An arginine stood out on the target's binding site, a long, positively charged side chain beside a helical surface rich in leucine, alanine and threonine. The target was a STAS/SEC14 domain-containing protein from Polyangiaceae, possibly a single domain of it, and the binder was a 92-residue minibinder.

Target sequence: MEIVYDQPAVVMGWRPPVLVVWWKQSPTLPVVLQVNERGAKIMQGHPGGTIFIVLTSADHGAPERAAANALGQQARALEKHILAHAFIIEGQGLKAGAIRATVKTLHSLTRVIFPWIIAATPEEGILWVARKAKFLSEEEALVILADVKDMKAKAAKG

Starting binder: SEKMIYKLYKKLLKKIKKAPPEERDDLLDGVEILEEASDAKGNAKKQAKILKKAYKKYKDYPEMKAFLKALKKVIKELEKLGKKQKKKGKKN

The predicted pose of the binder on its target:
């Protein structure tokens, strides 16, 4: 997986047709605008559509309202470039469940045409793309899952 | 106490789903208050104080009557728990 953006708050990885955005911290508006600009160039420049994977943690809490609005506006603007979206919000317990429920509610209100999931683990979200949405083979999904695990392991080392 | 706050989340999310777009930001402000209260886990007195901000925000809206009833019950339970926490913390 090619790392196309690497910041303290966020990592973006590209393995065509899969774009991964990994939020290491709660998104802020300035960083979201940079992610949106780079994501738009990748998605608009890739014929055949993009699989959009977002990874974050419930421990970050909800992003600031302006950042969340900018993320939603971008998803709607790029709707026809997105084949499937997996929104992975890691975390245990009722707080994490509440955050996933909130995001699911807001995402349902966007009324985007592409299939999407709110998942609690990379395994759940990425394998859903293969098994239910059918935009990847299982083999391709396992490669992406390995890429995500490697990305997180590199960050843990520093 | 986490379960009580989670039930408030669910009630507010139901209203957001049915609300016209111009009302969603006001309801999302309430969700942020619930998150703040959830982040104060372990300090029931602080949780109750935070939730009172939501009560004050919505007290004059008739459509929020059912939510306010549930919210007031949760605030009362957290105040009761907060008194137990203070009493326990003062024992030597």
């Amino acid at each position: 997986m090619e790392i196309v953006y690497d910041q303290p708050a966020v990592v973006m990885g590209w393995r065509p047709p899969v774009l991964v955005v990994w939020w290491k911290q709660s998104p802020t508006l300035p960083v979201v605008l940079q992610v949106n600009e780079r994501g738009a160039k990748i998605m608009q420049g890739h014929p055949g559509g993009t699989i959009f994977i977002v990874l974050t943690s419930a421990d970050h809490g909800a992003p600031e309202r302006a950042a969340a609005n900018a993320l939603g506006q971008q998803a709607r603007a790029l709707e026809k470039h997105i084949l499937a979206h997996a929104f992975i919000i890691e975390g245990q317990g009722l707080k994490a469940g509440a955050i996933r429920a909130t995001v699911k509610t807001l995402h349902s209100l966007t009324r985007v045409i592409f299939p999407w999931i709110i998942a609690a683990t990379p395994e759940e979200g990425i394998l859903w793309v293969a098994r239910k949405a059918k935009f990847l083979s299982e083999e391709e999904a396992l490669v992406i899952l390995a890429d995500v695990k490697d990305m997180k392991a590199k960050a843990a080392k520093g | 106490s986490e379960k009580m706050i989670y039930k408030l989340y669910k009630k507010l999310l139901k209203k957001i789903k049915k609300a016209p777009p111009e009302e969603r930001d006001d309801l999302l402000d309430g969700v942020e208050i619930l998150e703040e209260a959830s982040d104060a886990k372990g300090n029931a007195k602080k949780q109750a104080k935070i939730l009172k901000k939501a009560y004050k925000k919505y007290k004059d809206y008739p459509e929020m009557k059912a939510f306010l009833k549930a919210l007031k019950k949760v605030i009362k339970e957290l105040e009761k728990l907060g008194k137990k926490q203070k009493k326990k913390g003062k024992k030597n």

That arginine, R65, formed salt bridges with D25, D29 and E32 on the binder's second helix, while the binder's first helix lay along the target from L94 to T105. Every verdict on binding came from a prediction of the interface, so structures and outcomes alike were computed, not measured.

## Round 1: Y6M

The substitution Y6M ranked worse than the starting design. On the binder's first helix, tyrosine and methionine both packed against the target's L94 and A98, so the contacts did not explain the difference. Tyrosine stayed.

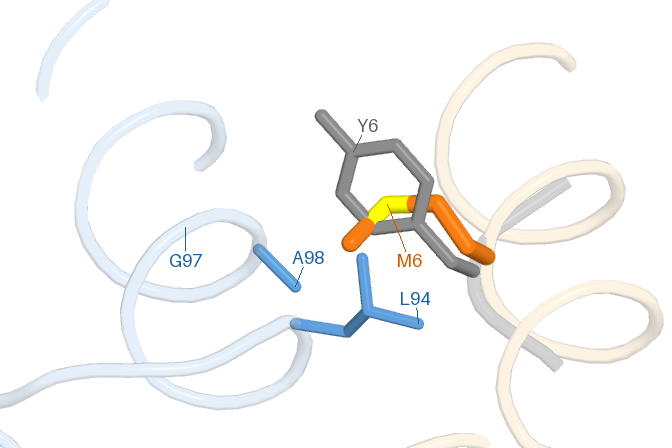
Y6M beside the target's L94, G97 and A98, with the old side chain in gray, the new one in orange and target residues in blue. These views use one predicted model apiece and draw its polar contacts as dashes; only those that persist from model to model count as bonds in the text.

## Round 2: Y9L, L28M and E35L

Together, Y9L, L28M and E35L were predicted to improve binding. The binder's L9 kept the tyrosine's contact with target A98, and M28 held on to target L106 but left R65. Position 35 gave up a hydrogen bond to the target's A62 backbone and now only grazed A62, A98 and I99. The binder's K17 also gained contact with target T105.

Removing a charge beside a nonpolar patch may have helped, though no single substitution could be credited. All three entered the current lead.

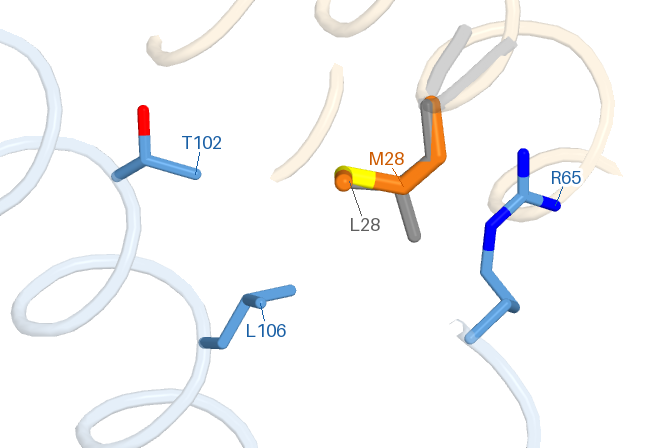
L28M with the target's R65, T102 and L106.

## Round 3: K3I

K3I left the ranking about the same. Lysine had brushed the target's L94, and isoleucine packed against it, but the closer nonpolar contact brought no evident gain. The current lead kept K3.

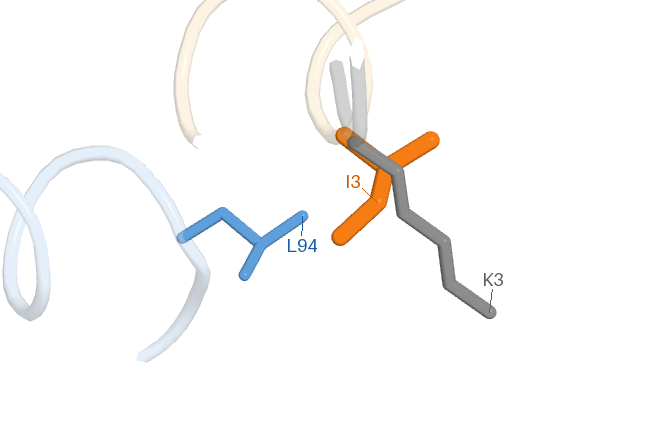
K3I next to the target's L94.

## Round 4: Y6M

Tried on the current lead, Y6M ranked better and was carried forward. Here tyrosine had packed only on the target's A98, whereas methionine reached L94, G97 and A98. The binder's I5 and S38 also gained contact with target L94.

The same substitution had ranked worse in round 1. The three intervening changes had perhaps altered how the helix sat, letting a flexible chain settle over the shallow glycine and alanine surface.

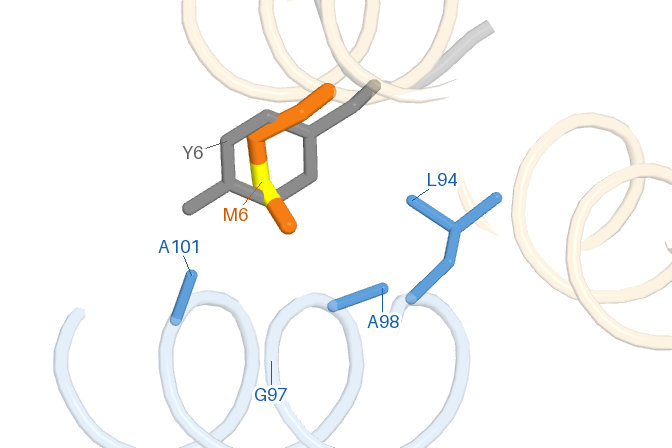
Y6M against the target's L94, G97, A98 and A101.

## Round 5: L13H and E32L

The pair L13H and E32L ranked far worse, and no reliable bound arrangement emerged. The binder's L13 had covered target A101, T102 and T105, while E32 had paired with target R65. A more polar ring could have spoiled the packing, and leucine could not form the salt bridge. Either or both might have been responsible, and neither was kept.

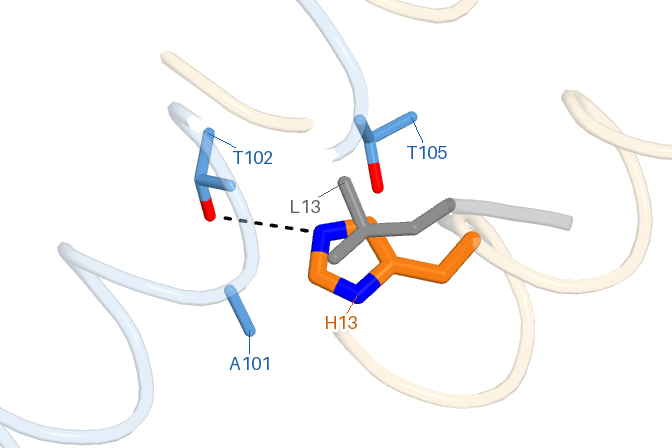
L13H with the target's A101, T102 and T105.

## Round 6: E2D and S38A

E2D with S38A was predicted to boost binding. Both positions touched the target's L94 before and after, and the binder's K41 now joined them. Alanine generally suits a helix and a nonpolar neighbour better than serine does, but its share of the gain was not isolated. Both substitutions passed into the current lead.

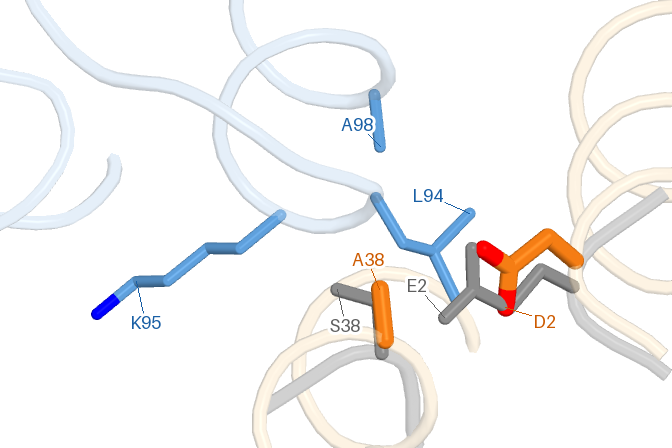
S38A and E2D near the target's L94, K95 and A98.

## Round 7: D2M, R24F and Q47W

Combining D2M, R24F and Q47W was predicted to impair binding severely. The binder's M2 still met target L94, but position 24 switched from target L109 to L106. On the third helix, W47 made no lasting contact where glutamine had skimmed target L94. Binder V31 also lost target T102, and binder K41 lost L94. Three more hydrophobic side chains had not made a better fit, and the set was dropped.

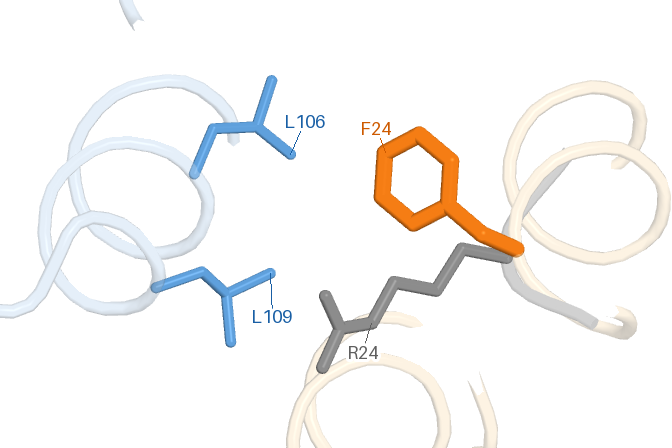
R24F beside the target's L106 and L109.

## Round 8: L35I and A38S

Predicted binding was essentially unchanged by L35I and A38S. The binder's L35, by now packed on target A98 and I99, became an isoleucine that held only I99. Serine touched target K95 as well as L94, while binder K41 lost L94. Small gains and losses may have cancelled, and the current lead stood.

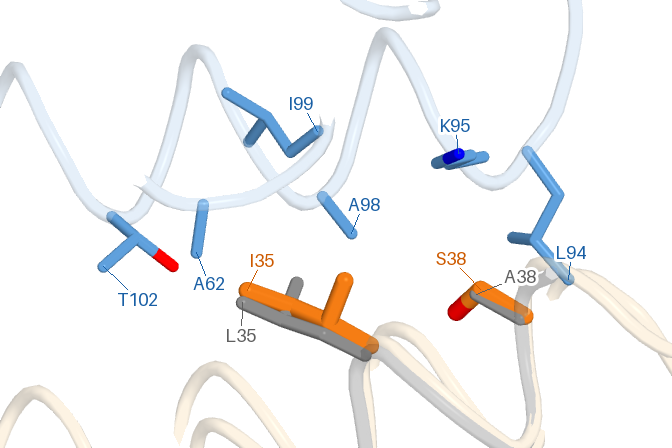
L35I and A38S among the target's A62, L94, K95, A98, I99 and T102.

## Round 9: L9I

On its own, L9I ranked far worse. Leucine had rested on the target's A98, but isoleucine made only glancing contact with A98 and T102. The binder's I5, V31 and L35 lost target L94, T102 and I99, respectively. Isoleucine branches closer to the backbone, which may have unsettled the seating of both helices. L9 was retained.

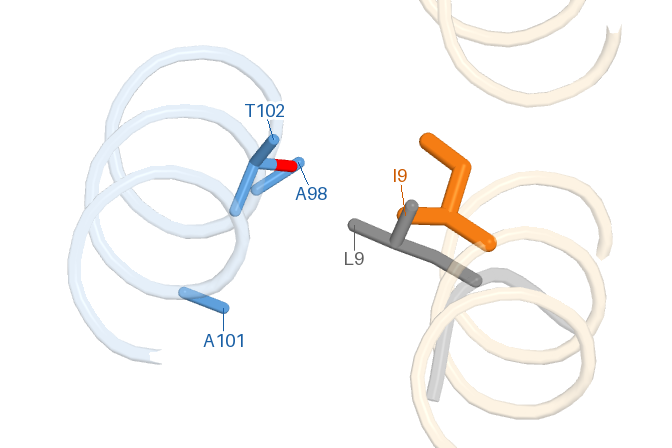
L9I facing the target's A98, A101 and T102.

## Round 10: D39W

D39W was predicted to diminish binding. Aspartate, on the binder's second helix, had packed against the target's K95 and formed a salt bridge with it. Tryptophan spread across target A58, D59, G61 and K95, while binder V31 lost target T102. The wider contact apparently did not repay the lost charge pair, so D39 remained.

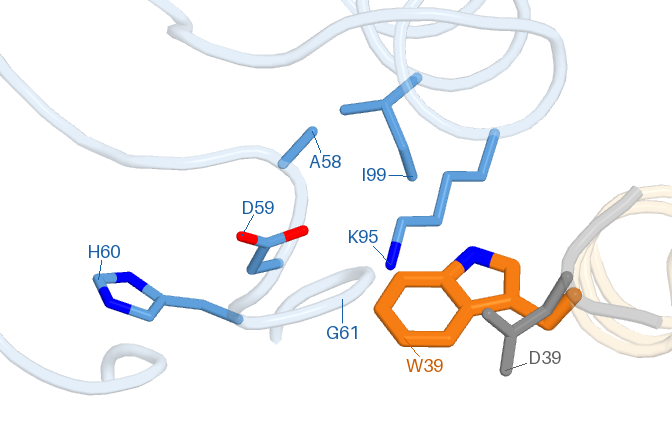
D39W with the target's A58, D59, H60, G61, K95 and I99.

## Round 11: M6F

A large fall in predicted binding followed M6F. Phenylalanine kept the target's L94 and A98 but missed G97. The binder also lost the packing of I5 on target L94 and V31 on target T102, along with the salt bridge from D25 to target R65. As with tyrosine in round 4, a rigid ring seemed to suit this version of the binder less well than methionine, which stayed.

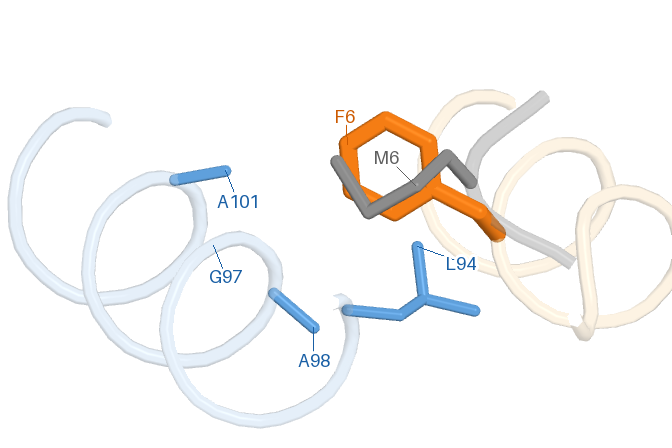
M6F over the target's L94, G97, A98 and A101.

## Round 12: D25E and M28F

The design carrying D25E and M28F ranked worse. The binder's E25 preserved the salt bridge and backbone hydrogen bond with target R65 and added packing against it. F28 reached target R65 and L109 in addition to L106. These added contacts offered no clear reason for the decline, and both substitutions were set aside.

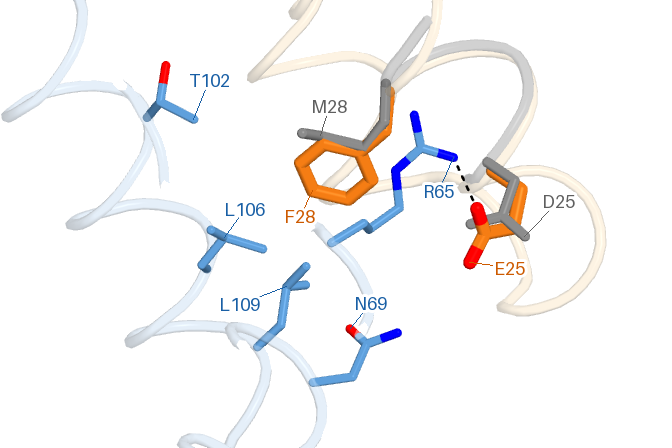
M28F and D25E near the target's R65, N69, T102, L106 and L109.

## Round 13: R24E and L35M

R24E and L35M together were predicted to impair binding sharply, leaving the binder's placement uncertain. Its R24 had lain against target L109, and its L35 against target A98 and I99. Glutamate offered a shorter chain and the opposite charge, while methionine changed the shape of a nonpolar contact. Their effects could not be separated, and neither was adopted.

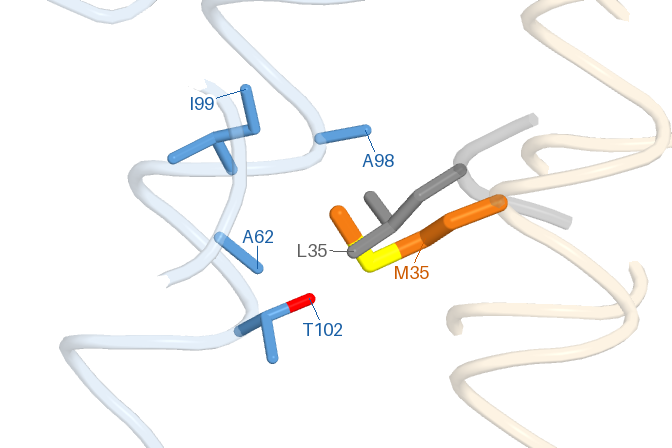
L35M with the target's A62, A98, I99 and T102.

## Round 14: D39Y and K41E

With D39Y and K41E, the design ranked better and became the current lead. Tyrosine gave up the salt bridge to target K95, but packed on A58, G61, K95 and I99 and hydrogen-bonded to the A58 backbone. In a binder loop, E41 kept the packing on target L94 and added a hydrogen bond to its backbone. Binder V31 lost target T102, so that contact was evidently dispensable.

Unlike tryptophan in round 10, tyrosine made a backbone hydrogen bond and reached target I99. This may have offset the lost charge pair, although E41 could also have supplied the gain.

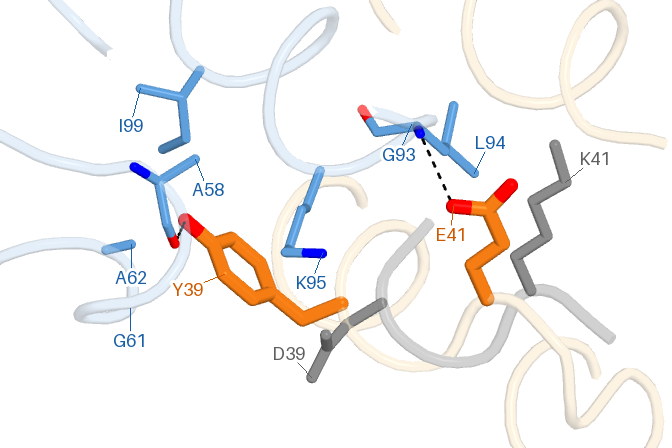
D39Y and K41E among the target's A58, G61, A62, G93, L94, K95 and I99.

## Round 15: D29S and L35F

D29S plus L35F was predicted to diminish binding greatly. Serine reduced a salt bridge with target R65 to a hydrogen bond. Phenylalanine added target A62 and T102 to the existing A98 and I99 contacts, but binder Y39 lost I99. Crowding by the ring, weaker charge pairing or both could have been the cause. Neither substitution was kept.

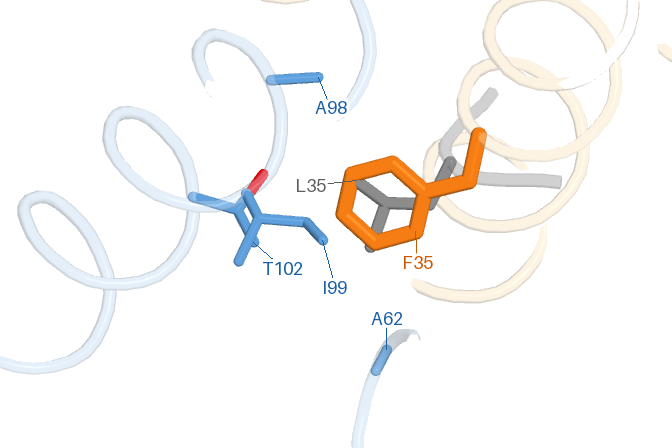
L35F against the target's A62, A98, I99 and T102.

## What the predictions favored

The best design overall came from round 14. It carried E2D, Y6M, Y9L, L28M, E35L, S38A, D39Y and K41E, had a confidently predicted interface, and ranked far better than the start.

Final binder: SDKMIMKLLKKLLKKIKKAPPEERDDLMDGVEILLEAAYAEGNAKKQAKILKKAYKKYKDYPEMKAFLKALKKVIKELEKLGKKQKKKGKKN

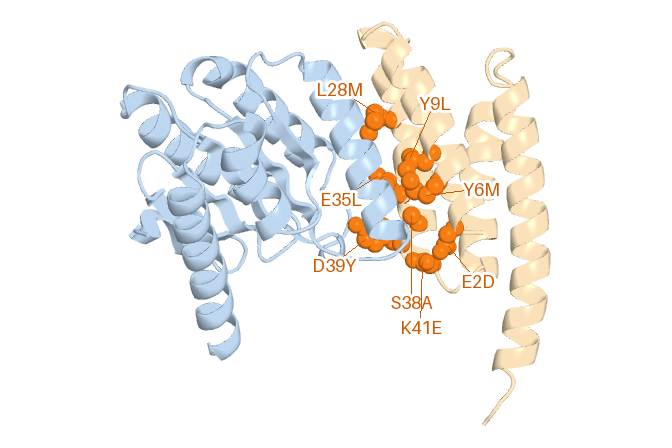
The final complex, with the target in pale blue, the binder in pale orange and side chains that differ from the start as orange spheres.

Along the target's helix from L94 to L109, the predictions favored mostly aliphatic binder side chains: methionine at 6 once its neighbours had changed, leucine at 9 and 13, methionine at 28, and leucine or perhaps isoleucine at 35. The long chains of binder K17 and R24 covered the far end, while D2, I5 and a small residue at 38 surrounded target L94.

The polar contacts were of two kinds. Target R65 was met by the binder's acidic D25, D29 and E32, and the target backbone at A58 and L94 by the binder's Y39 and E41, which were favored as a pair.

The clearest substitutions to avoid were isoleucine at binder position 9, phenylalanine at 6 and tryptophan at 39. Removing an acid facing target R65, or placing phenylalanine at binder position 24, 28 or 35, also accompanied worse rankings, though only in combinations. The predictions favored side chains that fitted the surface and preserved neighbouring contacts over those that simply touched more of it.